# Tuning a nanobody against thiamine phosphate pyrophosphorylase

The starting design was a nanobody of 122 residues, and it had no reliably predicted place on its target, thiamine phosphate pyrophosphorylase from Flavobacteriaceae. Every structure and binding outcome here was computed, not measured.

Target sequence, possibly a single domain of the protein: MLVLISAERFIENEETQLKSILDNGLDVLHIRKPKASFEDLKHWLQSFEPVYRSKMVLHQHHELAKEFNLKGIHLTETFRLMLGETVEDYATSFKQENLTISTSYHQKELISKSSIFDYCFLSPVFSSISKTDYAGKLFQVQDVQQKVIALGGINSAKIPLIRKMGFSGGAVLGAVWMDEDPGQSFNKIQQQYESVFR

Starting nanobody: EVQLQASGGGLVQAGGSLRLSCAASGSNFEVLFMAWYRQSPGKERELVAKSLISFKYDADSVKGRFTISNDAAKNTVDLQMNSLKPEDTAVYYCNAFVKIFSGTSVRTTSVWGQGTQVTVSS

Co-folded model of the target and the binder:
């Protein structure tokens, strides 16, 4: 699967870019707005038609995923650890409404075998573009049966590498939103993904 | 610094009720979760109930008897304990997971109260 993660802040023209990307066949859009208030995120979601919202997975304010019939929720590593042994009880009410549940890991060995998670992110796979002393962990996940999506330093050139490493797909963030033309940047990544993962 | 103050413990006969209360205090913080744990002599500390805004969890051993509730305006969490049994005898601890704001920095951490004794006589 190919995942786009939203810009961290509300930025100008993000909605227009996201609608275009969704119209061109993106199936999974993660909304990560860690500093957004409930009301600001609610108003932002209201600016999208239901067809767009049905592709969205929320990182924050999970109750809005039920209110707007979104695709799912995402448990950050910190939030999942806060829930501890109550993770499944927390997730059950969302699964009962046919919402997907995803989470994040930073160590391959910690990936849960629980069926409660429909997929997970594993990060960072590659080095940060902005820091030369950040080396990605270059995970090998061919032996992992769970659906694992590569996150961290993913761009079009890395798509063949993550396939070879055993990932079920990639999540993109900086390669899109740090580009002068986010829509075009995503289109290149999507074309490469479709060529490699078919 | 964030501190938790628990109250409401005591001695009660089996079948009776108690209400525990826990308040978080400090500056520049936000409560993410509040929970109640208990520890009987010779046993490990165990989760009894946990509260988030629209999510509440109760352990199987207390399900239907204990009710967790929160007041976000007061940063308090209460545990209403009904139909008490001698096996509910323990020290009850409140726990909170909090965001702490320092300038533009944000940190999350776990904070524990000192505990309150609950004793259920047969």
């Amino acid at each position: 699967m190919l995942v786009l993660i939203s810009a961290e802040r509300f930025i100008e023209n993000e909605e227009t870019q996201l609608k275009s990307i969704l119209d061109n066949g993106l199936d999974v859009l993660h909304i990560r707005k860690p500093k957004a208030s409930f009301e600001d995120l609610k108003h932002w979601l209201q600016s999208f038609e239901p067809v767009y919202r049905s592709k969205m997975v929320l990182h924050q304010h999970h109750e809005l995923a039920k209110e707007f019939n979104l695709k799912g929720i995402h448990l950050t590593e910190t939030f999942r650890l806060m829930l501890g042994e109550t993770v499944e009880d927390y997730a059950t009410s969302f699964k009962q409404e046919n919402l997907t549940i995803s989470t994040s890991y930073h160590q391959k060995e910690l990936i849960s075998k629980s069926s409660i998670f429909d997929y997970c992110f594993l990060s960072p796979v590659f080095s940060s573009i902005s820091k030369t002393d950040y080396a990605g962990k270059l995970f090998q996940v061919q032996d992992v049966q769970q659906k694992v999506i590569a996150l961290g330093g993913i761009n079009s050139a890395k798509i063949p590498l993550i396939r070879k490493m055993g990932f079920s797909g990639g999540a993109v963030l900086g390669a899109v939103w740090m580009d002068e033309d986010p829509g075009q940047s995503f289109n290149k990544i999507q074309q490469q993904y479709e060529s490699v993962f078919r | 610094e964030v501190q938790l103050q628990a109250s409401g413990g005591g001695l009660v006969q089996a079948g009776g009720s108690l209400r525990l209360s826990c308040a978080a205090s400090g500056s520049n913080f936000e409560v993410l979760f509040m929970a109640w744990y208990r520890q009987s002599p010779g046993k490990e500390r165990e989760l009894v109930a946990k509260s988030l805004i629209s999510f509440k969890y109760d352990a199987d051993s207390v399900k239907g008897r204990f009710t967790i509730s929160n007041d976000a305006a007061k940063n308090t969490v209460d545990l209403q304990m009904n139909s008490l049994k001698p096996e509910d005898t323990a020290v009850y601890y409140c726990n909170a997971f909090v965001k702490i704001f320092s300038g533009t920095s944000v940190r999350t951490t776990s904070v524990w109260g000192q505990g309150t004794q609950v004793t259920v006589s047969s």

Residues are numbered sequentially along each chain, not by an antibody scheme, and CDR1, CDR2 and CDR3 are the nanobody's variable loops. Each trial made replacements in the binder and was compared with the running best, which at first was the starting design.

## 1. Phe33Tyr, Phe55Tyr, Ile100Val and Ser105Gly

The first trial added a hydroxyl to an aromatic ring in each of CDR1 and CDR2, and shortened two CDR3 side chains. Without a settled pose, the old residues had no contacts to assign. The predicted effect on the binder's hold was to tighten it, and this variant became the running best.

Binder Tyr33 now rested on target Met82. Binder Tyr55 lay against target Leu83, Thr86 and Tyr90, and hydrogen-bonded to the Thr86 backbone and to Asp89. Val100 and Gly105 made no lasting contact. Tyrosine suits a surface that mixes greasy and polar groups, but no one of the four replacements could be given the credit.

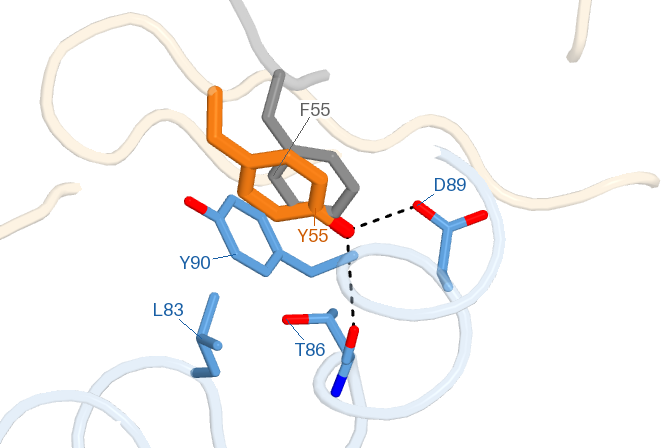
Phe55Tyr beside target Leu83, Thr86, Asp89 and Tyr90, with the old side chain in gray, the new one in orange and the target's residues in blue. These views use one predicted model apiece and draw its polar contacts as dashes; the discussion ignores those that don't recur across predictions.

## 2. Lys50Trp, Tyr55Glu and Tyr57Asn

Three CDR2 residues changed together. Lys50 had hydrogen-bonded to the backbone of target Met82 and Leu83, Tyr55 had covered Leu83, Thr86 and Tyr90, and Tyr57 had leaned on Thr86 and Asp89. This combination greatly worsened predicted binding.

The variant had no dependable pose. Tryptophan cannot imitate lysine's slender reach to the backbone, two contacting rings were gone, and glutamate would have brought negative charge near target Asp89. Any of these could have contributed.

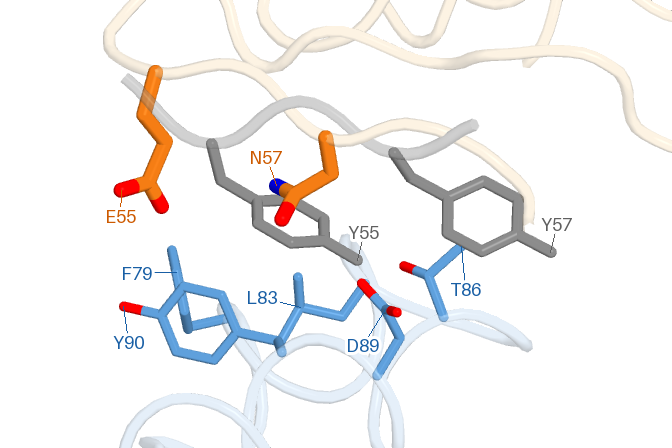
Tyr55Glu and Tyr57Asn in an overlay with target Leu83, Thr86, Asp89 and Tyr90.

## 3. Ile53Phe, Tyr55Gln and Phe97Leu

Binder Ile53 had only grazed target Phe79, while Phe97 in CDR3 had rested on Met82. Tyr55 still had its packing and hydrogen bonds around Thr86. Against the running best, the variant lost heavily on predicted affinity.

No clear placement emerged. Glutamine can form hydrogen bonds but lacks a broad, flat face to lay on target Leu83 and Tyr90. That was a plausible cause, although the other two replacements could not be ruled out.

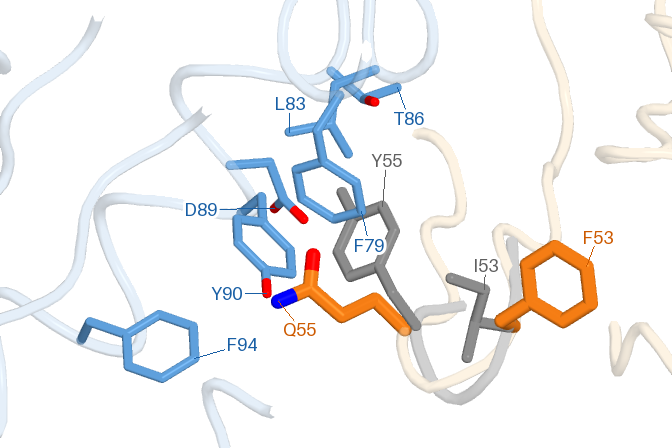
Tyr55Gln and Ile53Phe in an overlay with target Phe79, Leu83, Thr86, Asp89 and Tyr90.

## 4. Leu32Phe, Leu52Val and Tyr55Arg

Binder Leu32 in CDR1 had touched target Met82, and Leu52 in CDR2 had fitted against Phe79, Met82 and Leu83. Tyr55 had met Leu83 from a neighboring position. The modelled hold became far looser.

The binder no longer settled convincingly. Valine may have been too short for the nonpolar cluster, and arginine, although able to pair with target Asp89, may have been a poor stand-in for a ring. The three effects could not be separated.

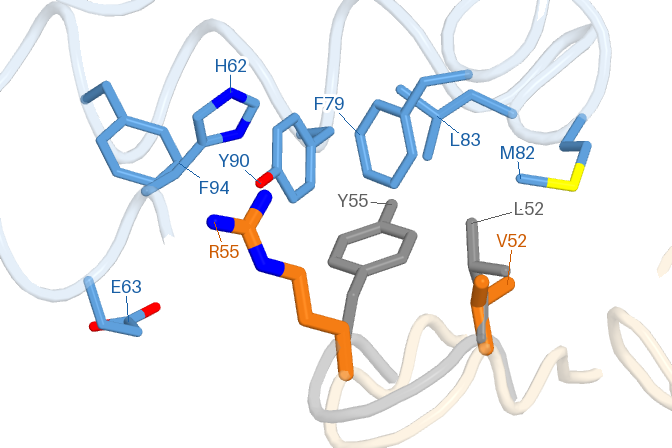
Tyr55Arg and Leu52Val in an overlay with target Phe79, Met82, Leu83 and Tyr90.

## 5. Leu32Ile, Lys50His and Ile53Asp

These replacements altered the packing of binder Leu32 on target Met82, the backbone bonds of Lys50, and the faint touch of Ile53 on Phe79. Together they made expected binding much worse.

The pose was lost even with both CDR2 tyrosines intact. Histidine may not have reached the backbone that lysine bound, while aspartate would have placed a charge near the hydrophobic target Phe79.

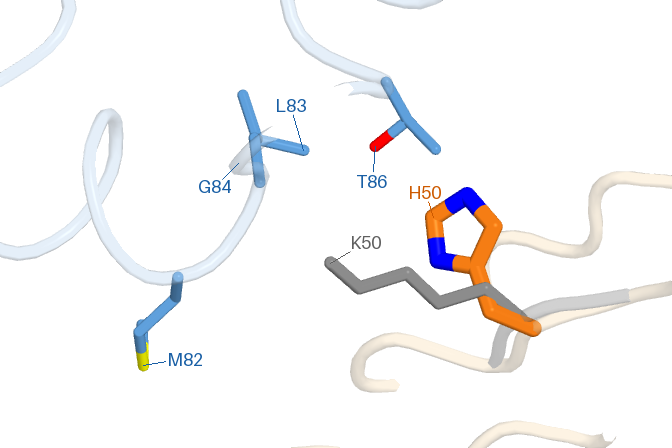
Lys50His in an overlay with target Met82, Leu83, Gly84 and Thr86.

## 6. Lys56Leu, Ser102Thr and Thr109Glu

None of the old residues, Lys56 in CDR2 or Ser102 and Thr109 in CDR3, had been in steady contact with the target. The variant beat the running best on predicted affinity, and all three replacements were carried forward.

The new residues also stayed clear of the target, so contacts did not explain the gain. Loop shape or the binder's lower net charge might have played a part.

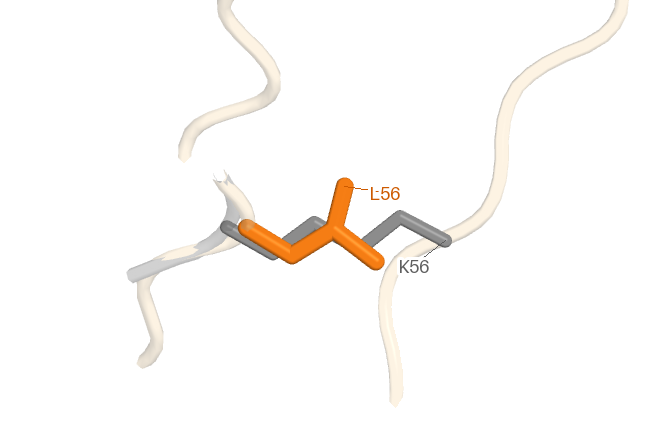
Lys56Leu, with no target residue close enough to be drawn.

## 7. Leu32Phe

Here a single replacement enlarged binder Leu32, which had packed against target Met82. The computed hold was looser, and leucine stayed.

Phe32 still met Met82, so the larger side chain gained no new partner. The rigid ring probably fitted this spot less comfortably than leucine did. Keeping a contact does not guarantee keeping its quality.

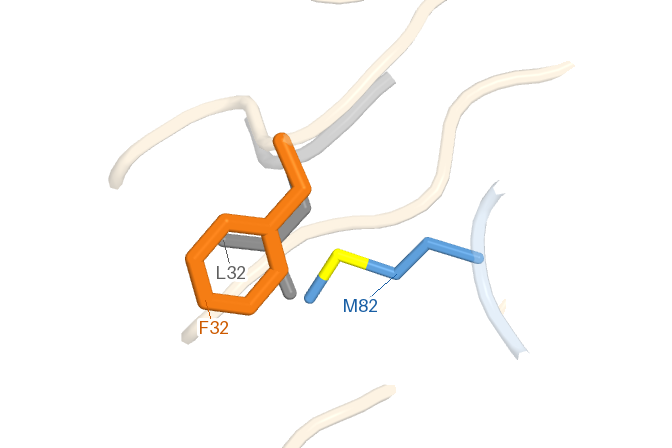
Leu32Phe beside target Met82.

## 8. Ser110Asp

Binder Ser110, in CDR3, had made no persistent contact with the target. Replacing it with aspartate improved predicted binding, and the variant became the running best.

Asp110 made no such contact either. The gain belonged to this one replacement, but its mechanism was unclear. As in trial 6, the binder's net charge had moved in the negative direction, which was suggestive at most.

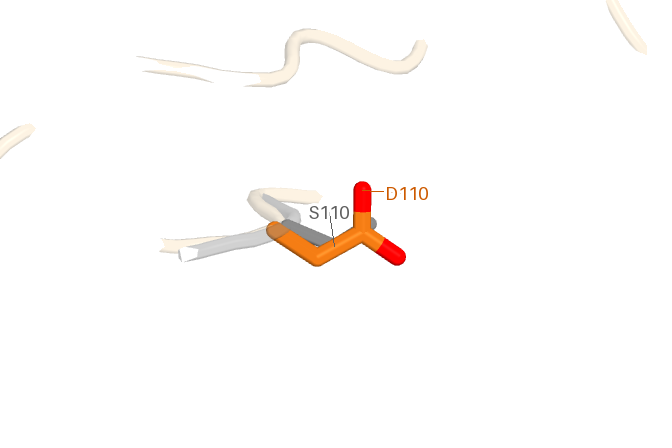
Ser110Asp, with no target residue near enough to appear.

## 9. Tyr55Phe

This replacement removed the hydroxyl from binder Tyr55, which had packed on target Leu83, Thr86 and Tyr90 and hydrogen-bonded to the Thr86 backbone and Asp89. The variant roughly tied with the running best on predicted affinity, and tyrosine was retained.

Phe55 lay against all four target residues without the hydrogen bonds. The ring therefore seemed to do most of the work. A hydrogen bond at an interface often adds little, because both partners give up bonds to water to form it.

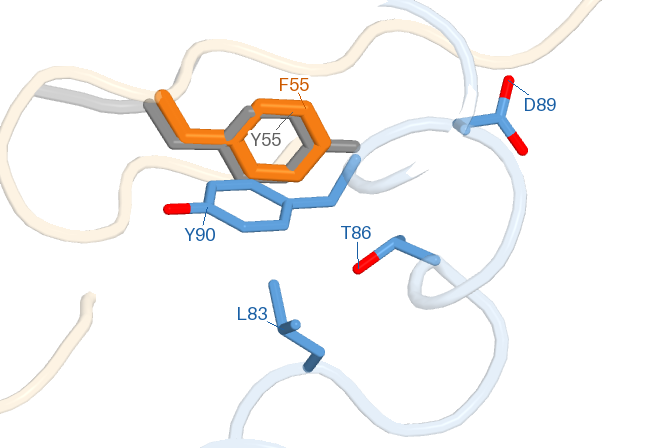
Tyr55Phe beside target Leu83, Thr86, Asp89 and Tyr90.

## 10. Ile53Gly and Val106Ser

Binder Ile53 had just brushed target Phe79, and Val106 in CDR3 had had no regular partner on the target. The predicted hold tightened, and both replacements were kept.

Neither new residue made a steady contact, so the touch on Phe79 was evidently dispensable. Glycine may have let CDR2 turn more easily, or serine may have suited an exposed position, but the contacts offered no explanation.

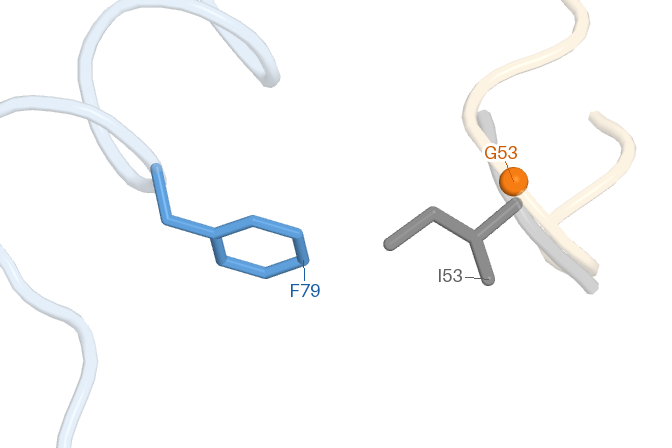
Ile53Gly near target Phe79.

## 11. Leu52Asp

Binder Leu52 had nestled against target Phe79, Met82 and Leu83. Exchanging it for aspartate, of similar shape but charged, sharply worsened modelled binding.

This replacement alone was enough to leave the binder without a reliable pose. Burying a carboxylate among nonpolar side chains strips away its water and offers no compensating partner, which probably explained the loss.

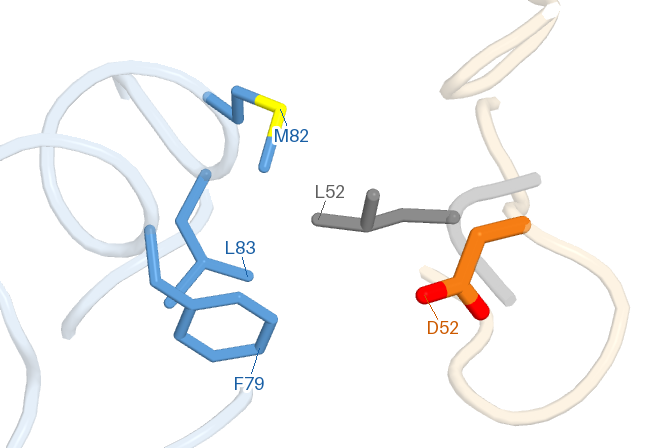
Leu52Asp in an overlay with target Phe79, Met82 and Leu83.

## 12. Leu32Phe, Tyr55Phe and Phe97Ser

Binder Leu32 and Phe97 had both rested on target Met82, while Tyr55 had held the patch around Thr86. The variant fell far behind the running best on expected affinity.

Phe32 still touched Met82 and Phe55 kept the ring's packing, but Ser97 lost contact. Separately, Leu32Phe had hurt and Tyr55Phe had been neutral. The larger loss here might have come from serine itself or from disturbing two neighbors of Met82 at once.

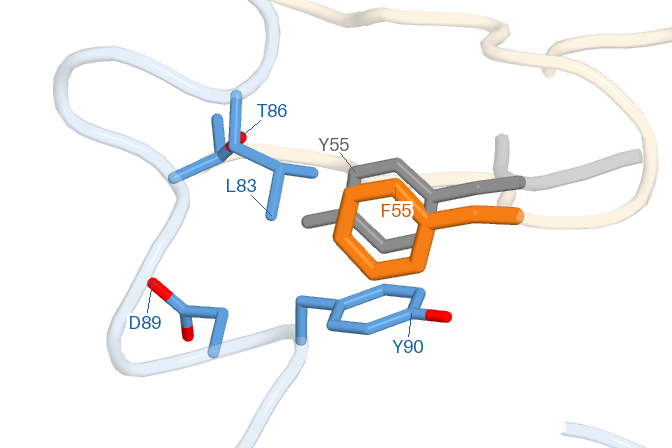
Tyr55Phe with target Leu83, Thr86, Asp89 and Tyr90.

## 13. Lys50Leu, Tyr55Leu, Tyr57Thr and Phe97Glu

All four old residues had engaged the target: Lys50 at the backbone of Met82 and Leu83, the tyrosines around Thr86 and Asp89, and Phe97 on Met82. The computed hold was much looser.

The binder moved to a different site. Its Leu50 met target Leu161, Leu55 met Gln140, Thr57 met Lys164, and Glu97 formed a salt bridge with Lys158. These new contacts apparently could not make up for abandoning the original patch.

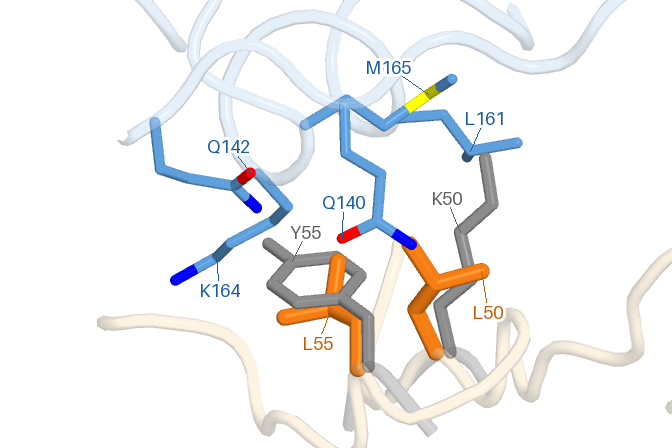
Tyr55Leu and Lys50Leu in an overlay with target Gln140, Gln142, Leu161, Lys164 and Met165.

## 14. Leu32Ala, Leu52Arg, Tyr55Trp and Tyr57Gly

The two binder leucines had shared target Met82, with Leu52 also reaching Phe79 and Leu83, and the two tyrosines had shared Thr86 and Asp89. Replacing all four made predicted binding far worse.

No trustworthy pose remained. Arginine at 52 put a charge where aspartate had already been poorly tolerated, and alanine and glycine removed packing surface. With so much changed, the trial said little about tryptophan at 55.

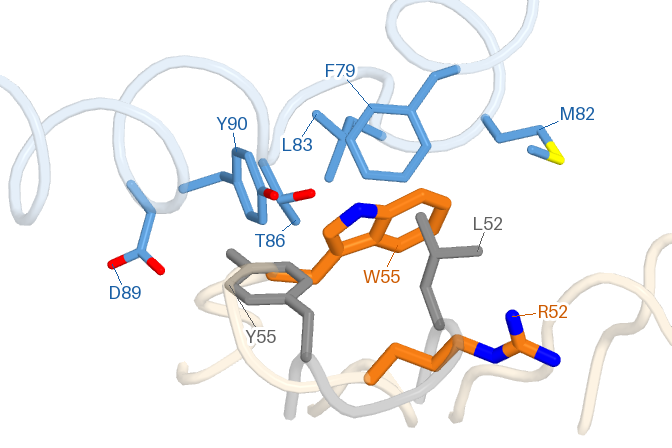
Tyr55Trp and Leu52Arg in an overlay with target Phe79, Met82, Leu83, Thr86, Asp89 and Tyr90.

## 15. Lys50Arg, Tyr55Ser and Tyr57Phe

Binder Lys50 had bonded to the target backbone, Tyr55 had spanned Leu83, Thr86 and Tyr90, and Tyr57 had lain on Thr86 and Asp89. Against the running best, the variant lost by a wide margin on modelled affinity.

Its placement was uncertain. Serine kept a hydroxyl at 55 but discarded the ring, the opposite of trial 9, making it a likely culprit. The more conservative replacements at 50 and 57 could not be judged separately.

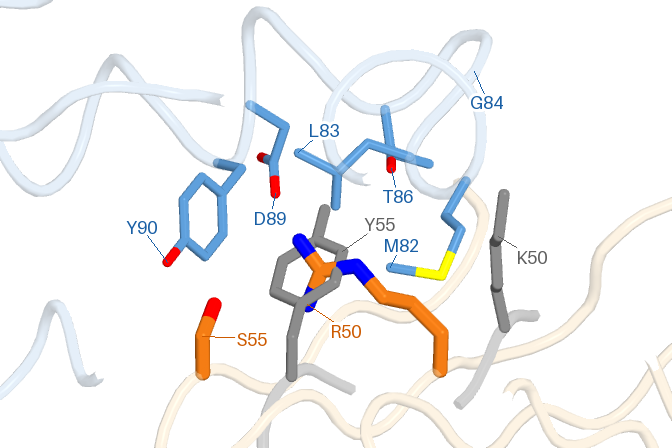
Tyr55Ser and Lys50Arg beside target Met82, Leu83, Thr86, Asp89 and Tyr90.

## 16. Met34Arg, Leu52Ile, Phe97Gly and Arg107Tyr

Binder Leu52 had packed against target Phe79, Met82 and Leu83, and Phe97 against Met82. Met34 in CDR1 and Arg107 in CDR3 had had no steady contacts. The predicted hold was neither appreciably tighter nor looser, so the running best stood.

Ile52 kept all three partners, consistent with a need for a nonpolar side chain of about leucine's size. Arg34, Gly97 and Tyr107 made no lasting contact. The ring at 97 was thus dispensable in this combination, although the other replacements may have offset its loss.

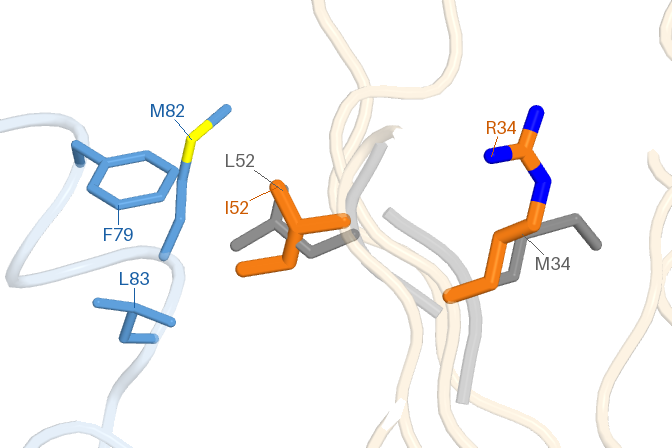
Leu52Ile and Met34Arg, with target Phe79, Met82 and Leu83.

## 17. Lys50Met and Tyr57Thr

Binder Lys50 had donated hydrogen bonds to the backbone of target Met82 and Leu83, and Tyr57 had packed on Thr86 and Asp89. This pair of replacements greatly weakened expected binding.

The binder again lacked a settled pose. Methionine resembles lysine in shape but has no amino group to donate those bonds, and threonine has much less reach than tyrosine. Either loss, or both, could have been responsible.

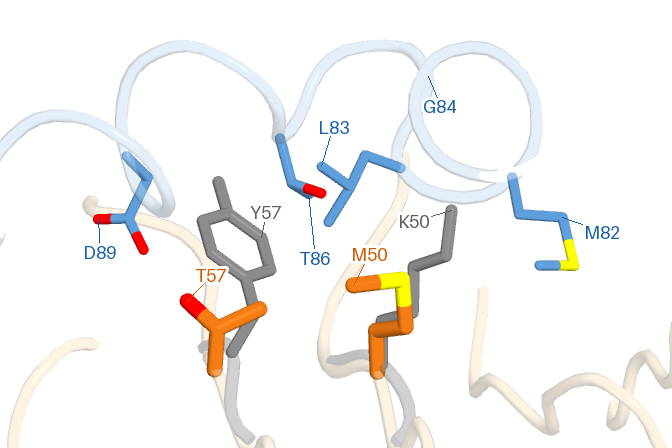
Lys50Met and Tyr57Thr in an overlay with target Met82, Leu83, Gly84, Thr86 and Asp89.

## The best design and what the target wants

The overall best was the design from trial 10, which also carried the replacements from trials 1, 6 and 8. It was predicted to bind far better than the start, with a well-defined interface.

Final nanobody: EVQLQASGGGLVQAGGSLRLSCAASGSNFEVLYMAWYRQSPGKERELVAKSLGSYLYDADSVKGRFTISNDAAKNTVDLQMNSLKPEDTAVYYCNAFVKVFTGTGSRTEDVWGQGTQVTVSS

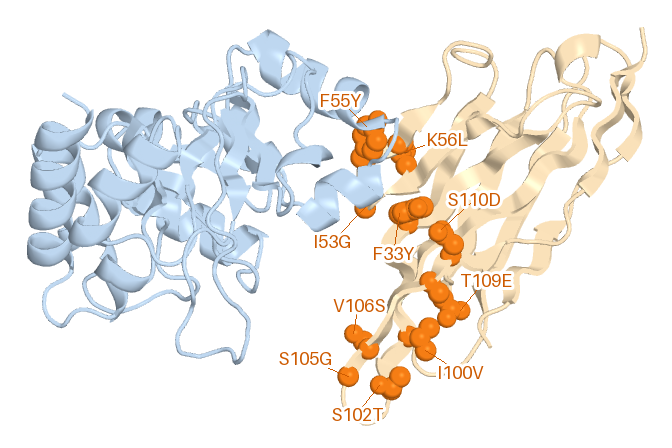
The final complex, with the target in pale blue, the binder in pale orange and the side chains that differ from the start as orange spheres.

The predictions favored a compact site on the target: helical residues Phe79, Met82, Leu83, Thr86, Asp89 and Tyr90, together with the loop at Gly84 and Glu85. The binder's CDR2 carried most of the interface. Position 52 favored leucine, with isoleucine tolerated in one combination, against the nonpolar cluster. Position 55 favored a tyrosine or phenylalanine ring, with the hydroxyl optional. Lys50, bonding to the target backbone, and Tyr57, lying on Thr86 and Asp89, looked worth preserving: every variant that changed them fared far worse, though neither was replaced alone.

Around target Met82, the predictions preferred leucine to phenylalanine at binder position 32. Tyr33 and Phe97 added packing there, the latter apparently not essential, and framework Leu47 rested on target Glu85. Glycine at 53 and acidic residues at 109 and 110 accompanied gains without steady target contacts, though only Asp110 was tested alone.

The predictions argued against putting a charge at 52, adding bulk at 32, giving up the ring at 55, or replacing several of the CDR2 contact residues at once.